Mutating a minibinder against a ribonuclease P protein

The target was the protein component of ribonuclease P from Chloroflexota, possibly a single domain of it.

Target sequence: MLRLTSAADFERVQREGRSHAHPLVVLIACRRSAGPREQDVPAFGPPTRCGFAAGKSVGTAVARNRAKRLLREAVRKRAPQLASGWDLIFIARAPLAKVKLGQAQQAVDNLLRRTNVVSSDETGRTDRL

Starting binder sequence: MREELKKLIRQFEEVAKERPNGPGYINGRKAARVIADPNASDEEFEDAIGTLEFFVFYDTLDFD

Co-folded model of the target and the binder:
């Protein structure tokens, strides 16, 4: 899973991305700058990058680090299914501090389904509709 | 409308005055209009709230 880590990239995603909310998590999804003039990008587009954040409302630094780790694990499990060409920021909301991985996974899966960031070309299945 | 939501919209407007740039600001203004729209679906309403919370509290986020 490729990581989104630079402050400039976070600023760009905040400026240009679209927001999707779940009670536990906010997802900001932005197309990467692999526009028509990107020349060395693979035919299927640049690899998707994932960033993680937690609001101070989550709690202490320990709680915030656990919440970010929880989101990383949940997204990592879905990384093979992510479409190329995205910059994604997953943001823990306060209730995430009190949940287990299973609930975090359901929140991530809900957000990925509601966006165009999940590839559906693997088997032609429609179970994600 | 709930007083909590009115407060959130005011907080967004304060942030927007200081940072009026780009699609993030536009997304936040769109979300504020959805909260005021009596025809918005429950899902649209929840997405709008989450969007405003993100923009209001962006500067306090602890990035990994």
């Amino acid at each position: 899973m490729l990581r989104l880590t630079s402050a400039a990239d976070f600023e760009r995603v905040q400026r240009e991305g679209r927001s999707h909310a779940h009670p536990l998590v906010v997802l900001i999804a932005c197309r990467r700058s692999a526009g028509p003039r990107e020349q060395d990008v693979p035919a299927f587009g640049p690899p998707t990058r994932c960033g993680f954040a937690a609001g101070k409302s989550v709690g202490t630094a320990v709680a915030r680090n656990r919440a970010k780790r929880l989101l990383r694990e949940a997204v990592r499990k879905r990384a093979p299914q992510l479409a190329s060409g995205w910059d994604l920021i997953f943001i823990a909301r306060a209730p995430l501090a009190k949940v287990k991985l299973g609930q975090a996974q359901q929140a991530v899966d809900n957000l990925l389904r509601r966006t165009n960031v999940v590839s559906s070309d693997e088997t032609g299945r429609t179970d994600r509709l | 409308m709930r007083e909590e939501l009115k407060k959130l919209i005011r907080q967004f407007e304060e942030v927007a005055k200081e940072r009026p740039n780009g699609p993030g600001y536009i997304n936040g203004r769109k979300a504020a209009r959805v909260i005021a729209d009596p025809n918005a679906s429950d899902e649209e309403f929840e997405d709008a709230i989450g969007t405003l919370e993100f923009f209001v509290f962006y500067d306090t986020l602890d990035f990994d």

All structures and outcomes described here were computed rather than measured.

The first candidate carried p.Glu53Arg, in the binder's third helix, and was less likely to bind, by the model, than the starting design, which remained the baseline. Glu53 had formed a salt bridge with target Arg93, whereas the mutant could not be placed confidently. Setting two positive side chains close together may have turned attraction into repulsion.

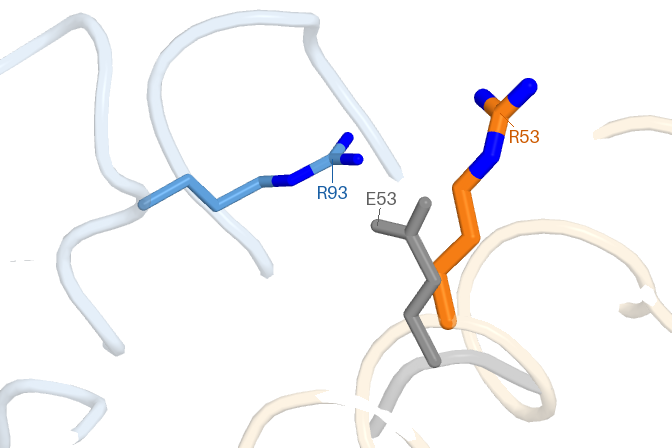
Binder mutation p.Glu53Arg, with the old side chain in gray, the new one in orange and target Arg93 in blue. Here and below, any dashes link polar atoms that lie close in one sampled model; only those that persist from model to model count as bonds in the text.

Combining two loop mutations, p.Pro23Lys and p.Phe63Val, gave a predicted loss, and neither was kept. Pro23 had rested against target Glu16, and Phe63 against target Phe10 and Ala53. No reliable complex emerged afterward. Valine may have been too small to replace the aromatic ring, but its effect could not be separated from that of the lysine.

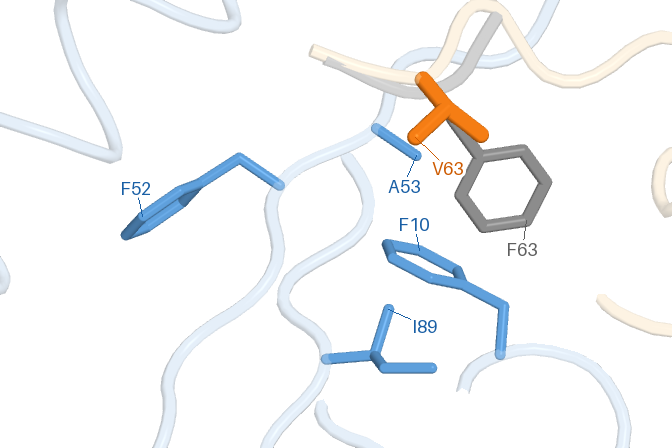
Binder mutation p.Phe63Val with target Phe10, Phe52, Ala53 and Ile89.

With p.Asp47Leu, in the third helix, predicted binding was reduced, so aspartate stayed. Asp47 had made a hydrogen bond to the backbone of target Ala21 and a salt bridge with target Arg114. Leucine's hydrocarbon side chain can do neither, which may explain why the binder's placement became uncertain.

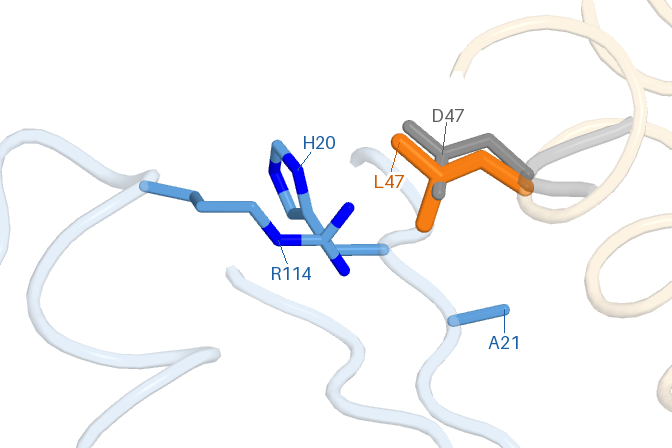
Binder mutation p.Asp47Leu, overlaid on the earlier design's pose, with target His20, Ala21 and Arg114.

The pair p.Arg19Lys and p.Glu53Phe left predicted binding essentially unchanged, and the baseline stood. Neither residue at binder loop position 19 contacted the target consistently. Phe53 gave up the salt bridge with target Arg93 and only grazed target Ile91, while new contacts linked binder Pro23 to target Gln14, and binder Asp47 and Thr51 to target Ser19. The bridge therefore seemed dispensable, suggesting that arginine at position 53 had done more harm than simply removing it.

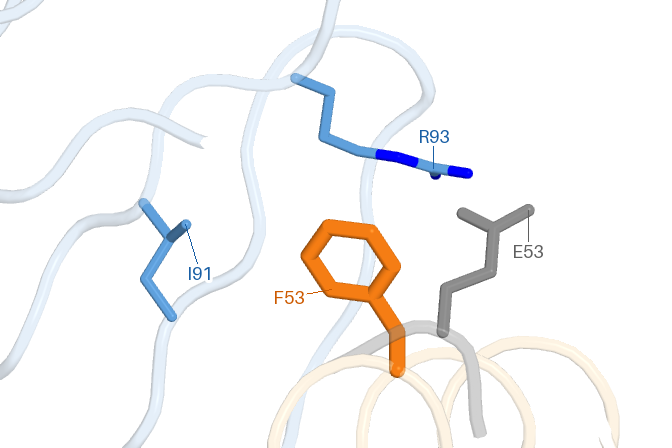
Binder mutation p.Glu53Phe with target Ile91 and Arg93.

The candidate carrying p.Tyr25Arg, in the second helix, outperformed the baseline in silico and replaced it. Neither tyrosine nor arginine held a steady contact with the target, so direct interactions did not explain the result. Elsewhere, the backbone of binder Pro23 gained a hydrogen bond to target Gln14, and binder Glu43 and Asp47 settled against target Arg114 and His20, respectively. The benefit may have come from a shift in how the binder sat.

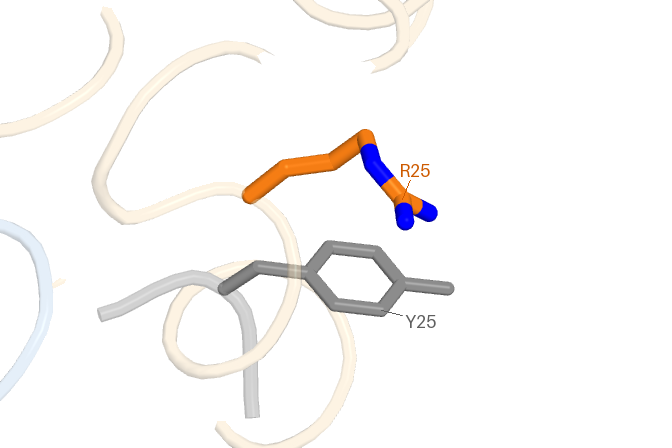
Binder mutation p.Tyr25Arg, with no target residue near enough to be drawn.

In the third helix, p.Gly50Ala was predicted to be advantageous and was carried forward. Gly50 had only brushed target Ser19 and Val26, whereas alanine's methyl group packed against Val26. The gain came despite the loss of backbone hydrogen bonds from binder Pro23 to target Gln14 and from binder Thr51 to target Ser19. Alanine probably filled a small hydrophobic gap, and its greater preference for helices may also have helped.

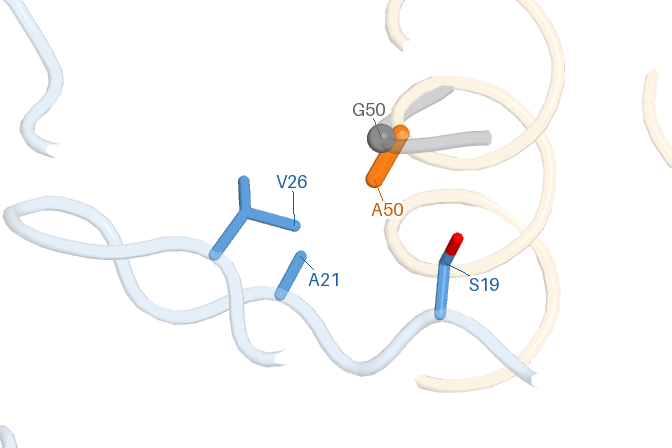
Binder mutation p.Gly50Ala with target Ser19, Ala21 and Val26.

One helical turn along, p.Phe54His produced a large predicted loss and was discarded. Phe54 had lain against target Gln14, Ile28 and Ile91. Histidine kept the first two contacts and added a hydrogen bond to target Ser19, but lost Ile91. The two isoleucines, both on target strands, offered a nonpolar surface that likely suited phenylalanine better than a smaller, more polar ring. The new hydrogen bond evidently did not compensate.

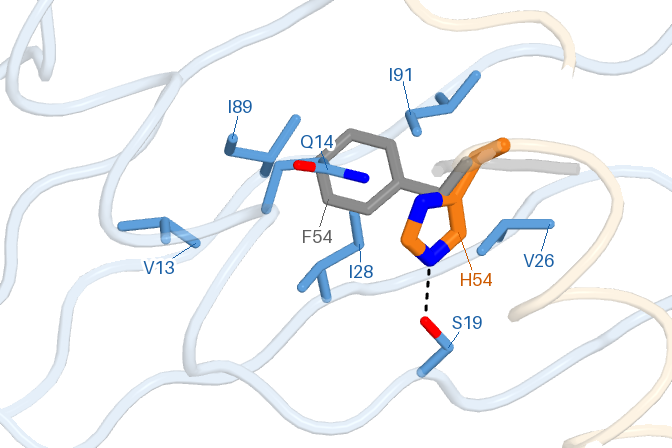
Binder mutation p.Phe54His with target residues including Gln14, Ser19, Ile28 and Ile91.

Predicted binding was improved by p.Ile26Pro together with p.Phe55Leu, and both entered the baseline. Position 26, in the second helix, had no consistent target contact before or after. In the third helix, Leu55 nestled against target Gln14, which Phe55 had scarcely reached. Binder Pro23 also gained contact with target Glu11, while binder Glu43 lost its packing against target Arg114. Leucine may have fitted the edge of the interface better, but neither mutation was tested alone.

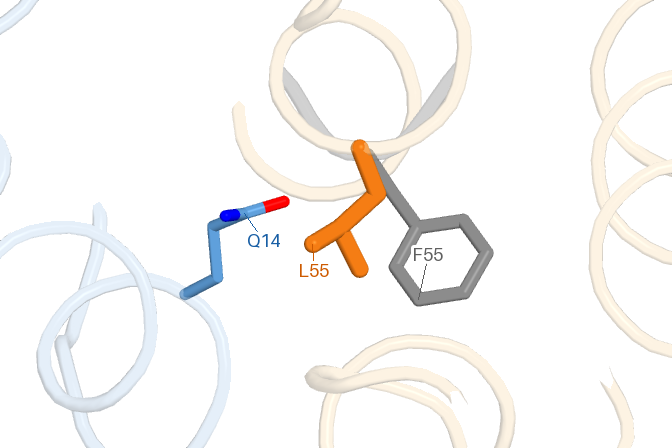
Binder mutation p.Phe55Leu with target Gln14.

A candidate with p.Asn27His and p.Asp62Ile was far less likely to bind, by the model, and was dropped. In the second helix, His27 hydrogen-bonded to the backbone of target Arg15, whereas Asn27 had reached that of Gly17. In the binder's tail, Ile62 preserved the backbone hydrogen bonds to target Ala54 and Lys68, but lost aspartate's salt bridges with Arg64 and Lys68 and its packing against Arg64. Removing a negative charge from this basic patch was a plausible cause, though the histidine could have contributed.

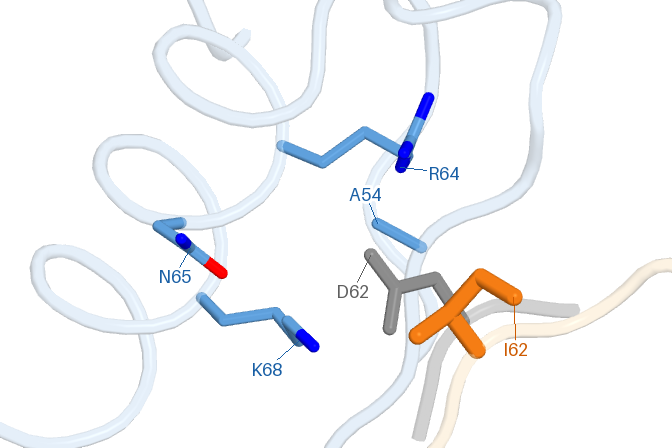
Binder mutation p.Asp62Ile with target Ala54, Arg64, Asn65 and Lys68.

Together, p.Gly24Tyr and p.Leu55Asn were predicted to be severely damaging, and neither was retained. Gly24, in a loop, had lightly touched target Gln14 and Arg15, and Leu55 had leaned on Gln14. The mutant had no dependable binding arrangement. Tyrosine might have crowded the loop, or asparagine might have weakened the helix and its packing; the pairing left both explanations open.

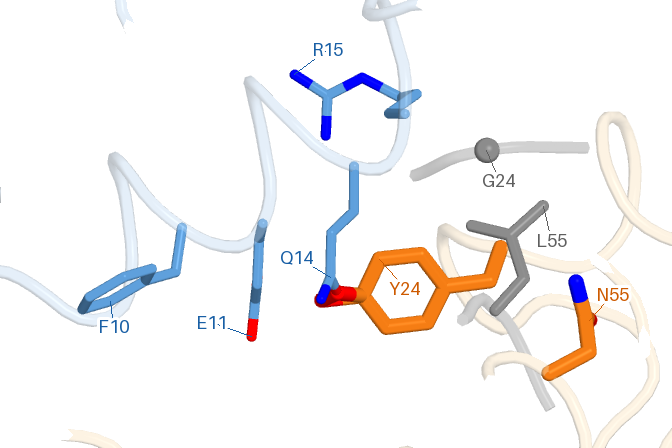
Binder mutations p.Gly24Tyr and p.Leu55Asn with target Phe10, Glu11, Gln14 and Arg15.

The combination of p.Asn27Glu and p.Asp47Gln greatly underperformed in silico and was set aside. Asn27 had bonded to the backbone of target Gly17, while Asp47 had bonded to that of target Ala21 and lain against Ser19 and His20. The new complex was too uncertain to interpret. Both replacements lengthened a side chain, and both altered charge, which may have upset hydrogen bonds that depended on precise reach.

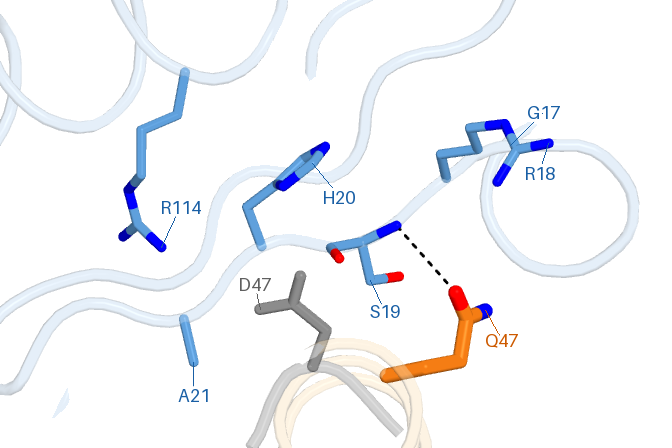
Binder mutation p.Asp47Gln with target residues including Ser19, His20, Ala21 and Arg114.

With p.Phe54Ser, predicted binding was sharply reduced, and phenylalanine stayed. Serine made a hydrogen bond to target Gln14 but gave up the ring's packing against Gln14, Ile28 and Ile91. Binder Pro23 also lost its packing against Gln14. As with histidine, a polar contact appeared to be a poor exchange for covering the target's hydrophobic surface.

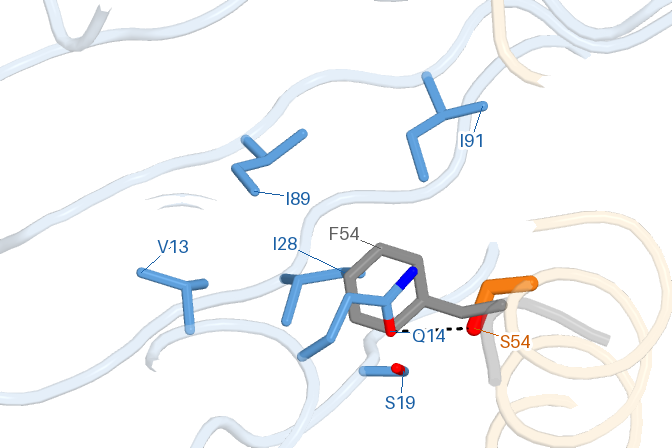
Binder mutation p.Phe54Ser with target residues including Gln14, Ile28 and Ile91.

Farther along the third helix, p.Tyr58His brought a large predicted loss and was not adopted. Tyr58 had rested on target Gln14, and with histidine the model could not settle on a trustworthy pose. The larger ring may have been needed to cover this part of the target helix, although that contact alone hardly explained the size of the effect.

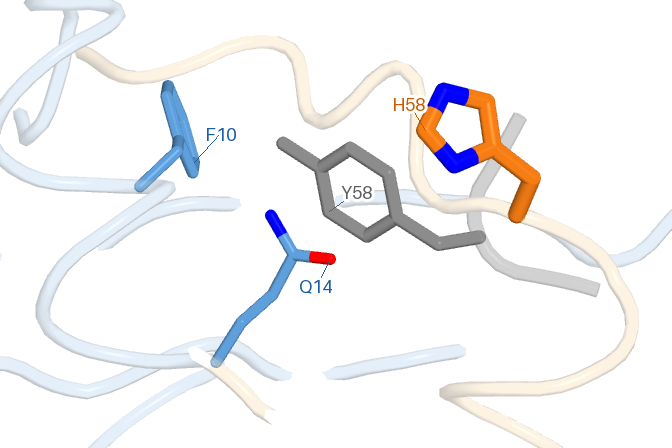
Binder mutation p.Tyr58His, overlaid on the earlier design's pose, with target Phe10 and Gln14.

Introducing p.Glu18Arg and p.Thr51Gln yielded a predicted gain, making this candidate the baseline. Binder position 18, in the first helix, had no steady target contact with either residue. In the third helix, Thr51 had hydrogen-bonded to target Ser19. Gln51 did so too, but also packed against Ser19 and bonded to the backbone of target Gly17 and Ser19. Glutamine's longer reach and its amide, which can both donate and accept hydrogen bonds, seemed suited to this stretch of backbone, though its contribution was not isolated.

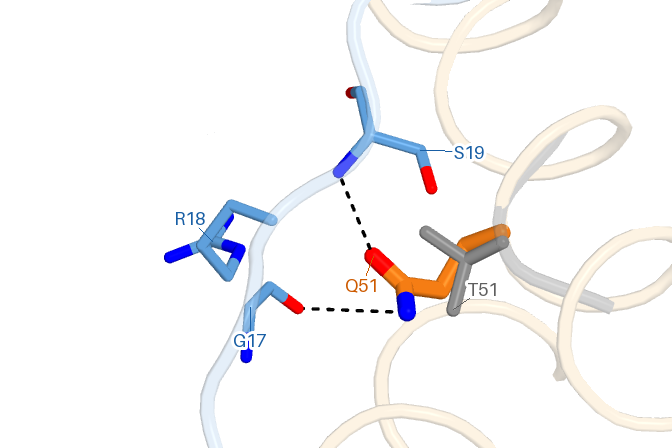
Binder mutation p.Thr51Gln with target Gly17, Arg18 and Ser19.

The loop mutation p.Arg19Ser was predicted to be tolerated, with no clear advantage, so the baseline was kept. Binder Arg19 had only skimmed target Gln14, and serine made no lasting contact. Elsewhere, binder Asn27 gained a hydrogen bond to target Arg18. Like the earlier candidate containing lysine here, this suggested that binder position 19 contributed little.

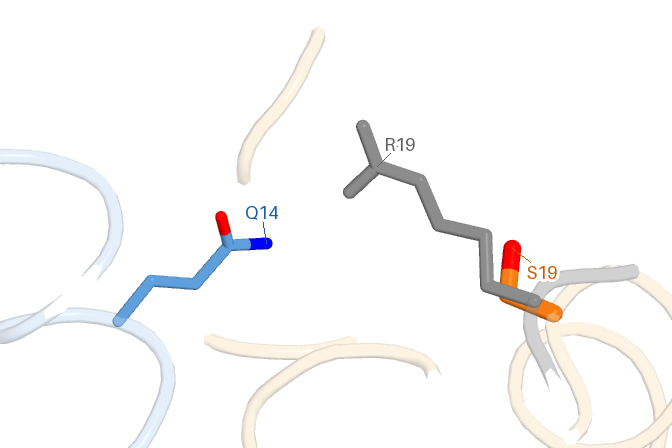
Binder mutation p.Arg19Ser with target Gln14.

The reversion p.Ala50Gly made the binder much less likely to bind, by the model, and alanine was retained. Packing against target Val26 dwindled to glancing contact with Val26 and Ser19. Binder Asn27 lost its hydrogen bond to target Gly17, and binder Asp47 lost its hold on target His20 and Ala21, although binder Leu61 gained contact with target Ala53. A single methyl group thus appeared to help position the surrounding interface.

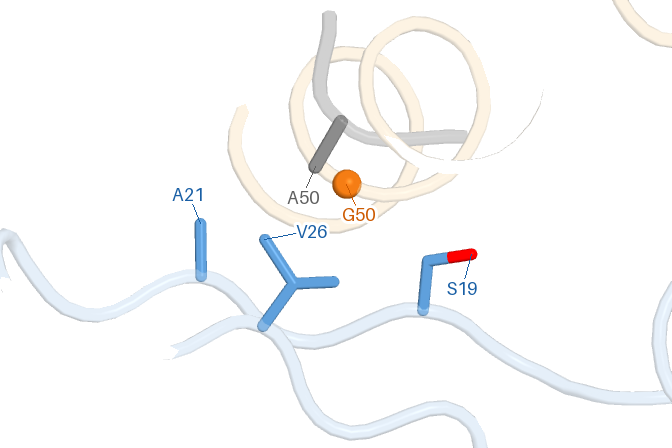
Binder mutation p.Ala50Gly with target Ser19, Ala21 and Val26.

Pairing p.Asp47Ala with p.Tyr58His was predicted to be highly damaging, and the baseline stood. Asp47 had engaged target Ser19, His20 and Ala21, and Tyr58 target Gln14, but the mutant could not be positioned reliably. Because p.Tyr58His alone had already caused a large predicted loss, this candidate revealed little about alanine at position 47.

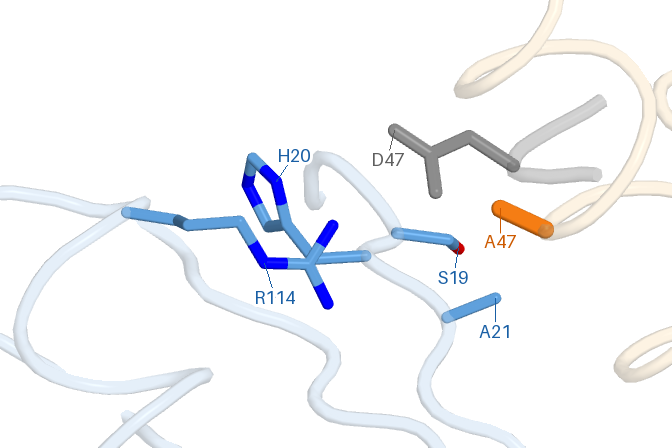
Binder mutation p.Asp47Ala with target Ser19, His20, Ala21 and Arg114.

The best design overall carried p.Glu18Arg, p.Tyr25Arg, p.Ile26Pro, p.Gly50Ala, p.Thr51Gln and p.Phe55Leu. It far outperformed the starting design in silico, and its interface was predicted with confidence.

Final binder sequence: MREELKKLIRQFEEVAKRRPNGPGRPNGRKAARVIADPNASDEEFEDAIAQLEFLVFYDTLDFD

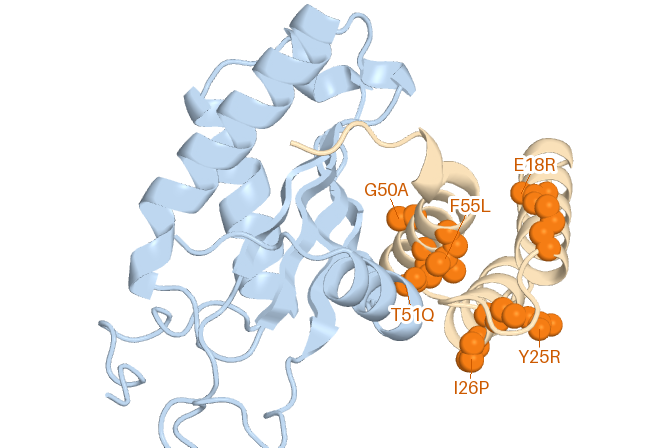
The final complex, with the target in pale blue, the binder in pale orange and side chains that differ from the start as orange spheres.

Against this target, the predictions favored a third helix with well-fitted nonpolar and aromatic side chains: Ala50 against target Val26, Phe54 across target Gln14, Ile28 and Ile91, and Tyr58 against Gln14. Single mutations supported each choice. Beside these, the preferred design used polar side chains at binder Asn27, Asp47 and Gln51 to hydrogen-bond with the target backbone between Glu16 and Ala21, although only position 47 was tested alone. Binder Pro23 added packing against target Glu11, Gln14 and Arg15, and binder Glu43 paired with target Arg114.

The predictions also appeared to favor an acidic tail with hydrophobic support. Binder Asp62 paired with target Arg64 and Lys68, and binder Asp64 with target Arg3 and Arg72. Binder Leu61 covered target Ile91, and binder Phe63 met target Phe10, Ala53 and Ile89. The evidence here came only from modelled contacts and paired mutations.

The changes to avoid, by the model, were glycine at binder position 50, smaller polar residues at 54, histidine at 58, leucine at 47 and arginine at 53. Added hydrogen bonds accompanied a predicted gain when the hydrophobic center was intact, but did not make up for losing part of it.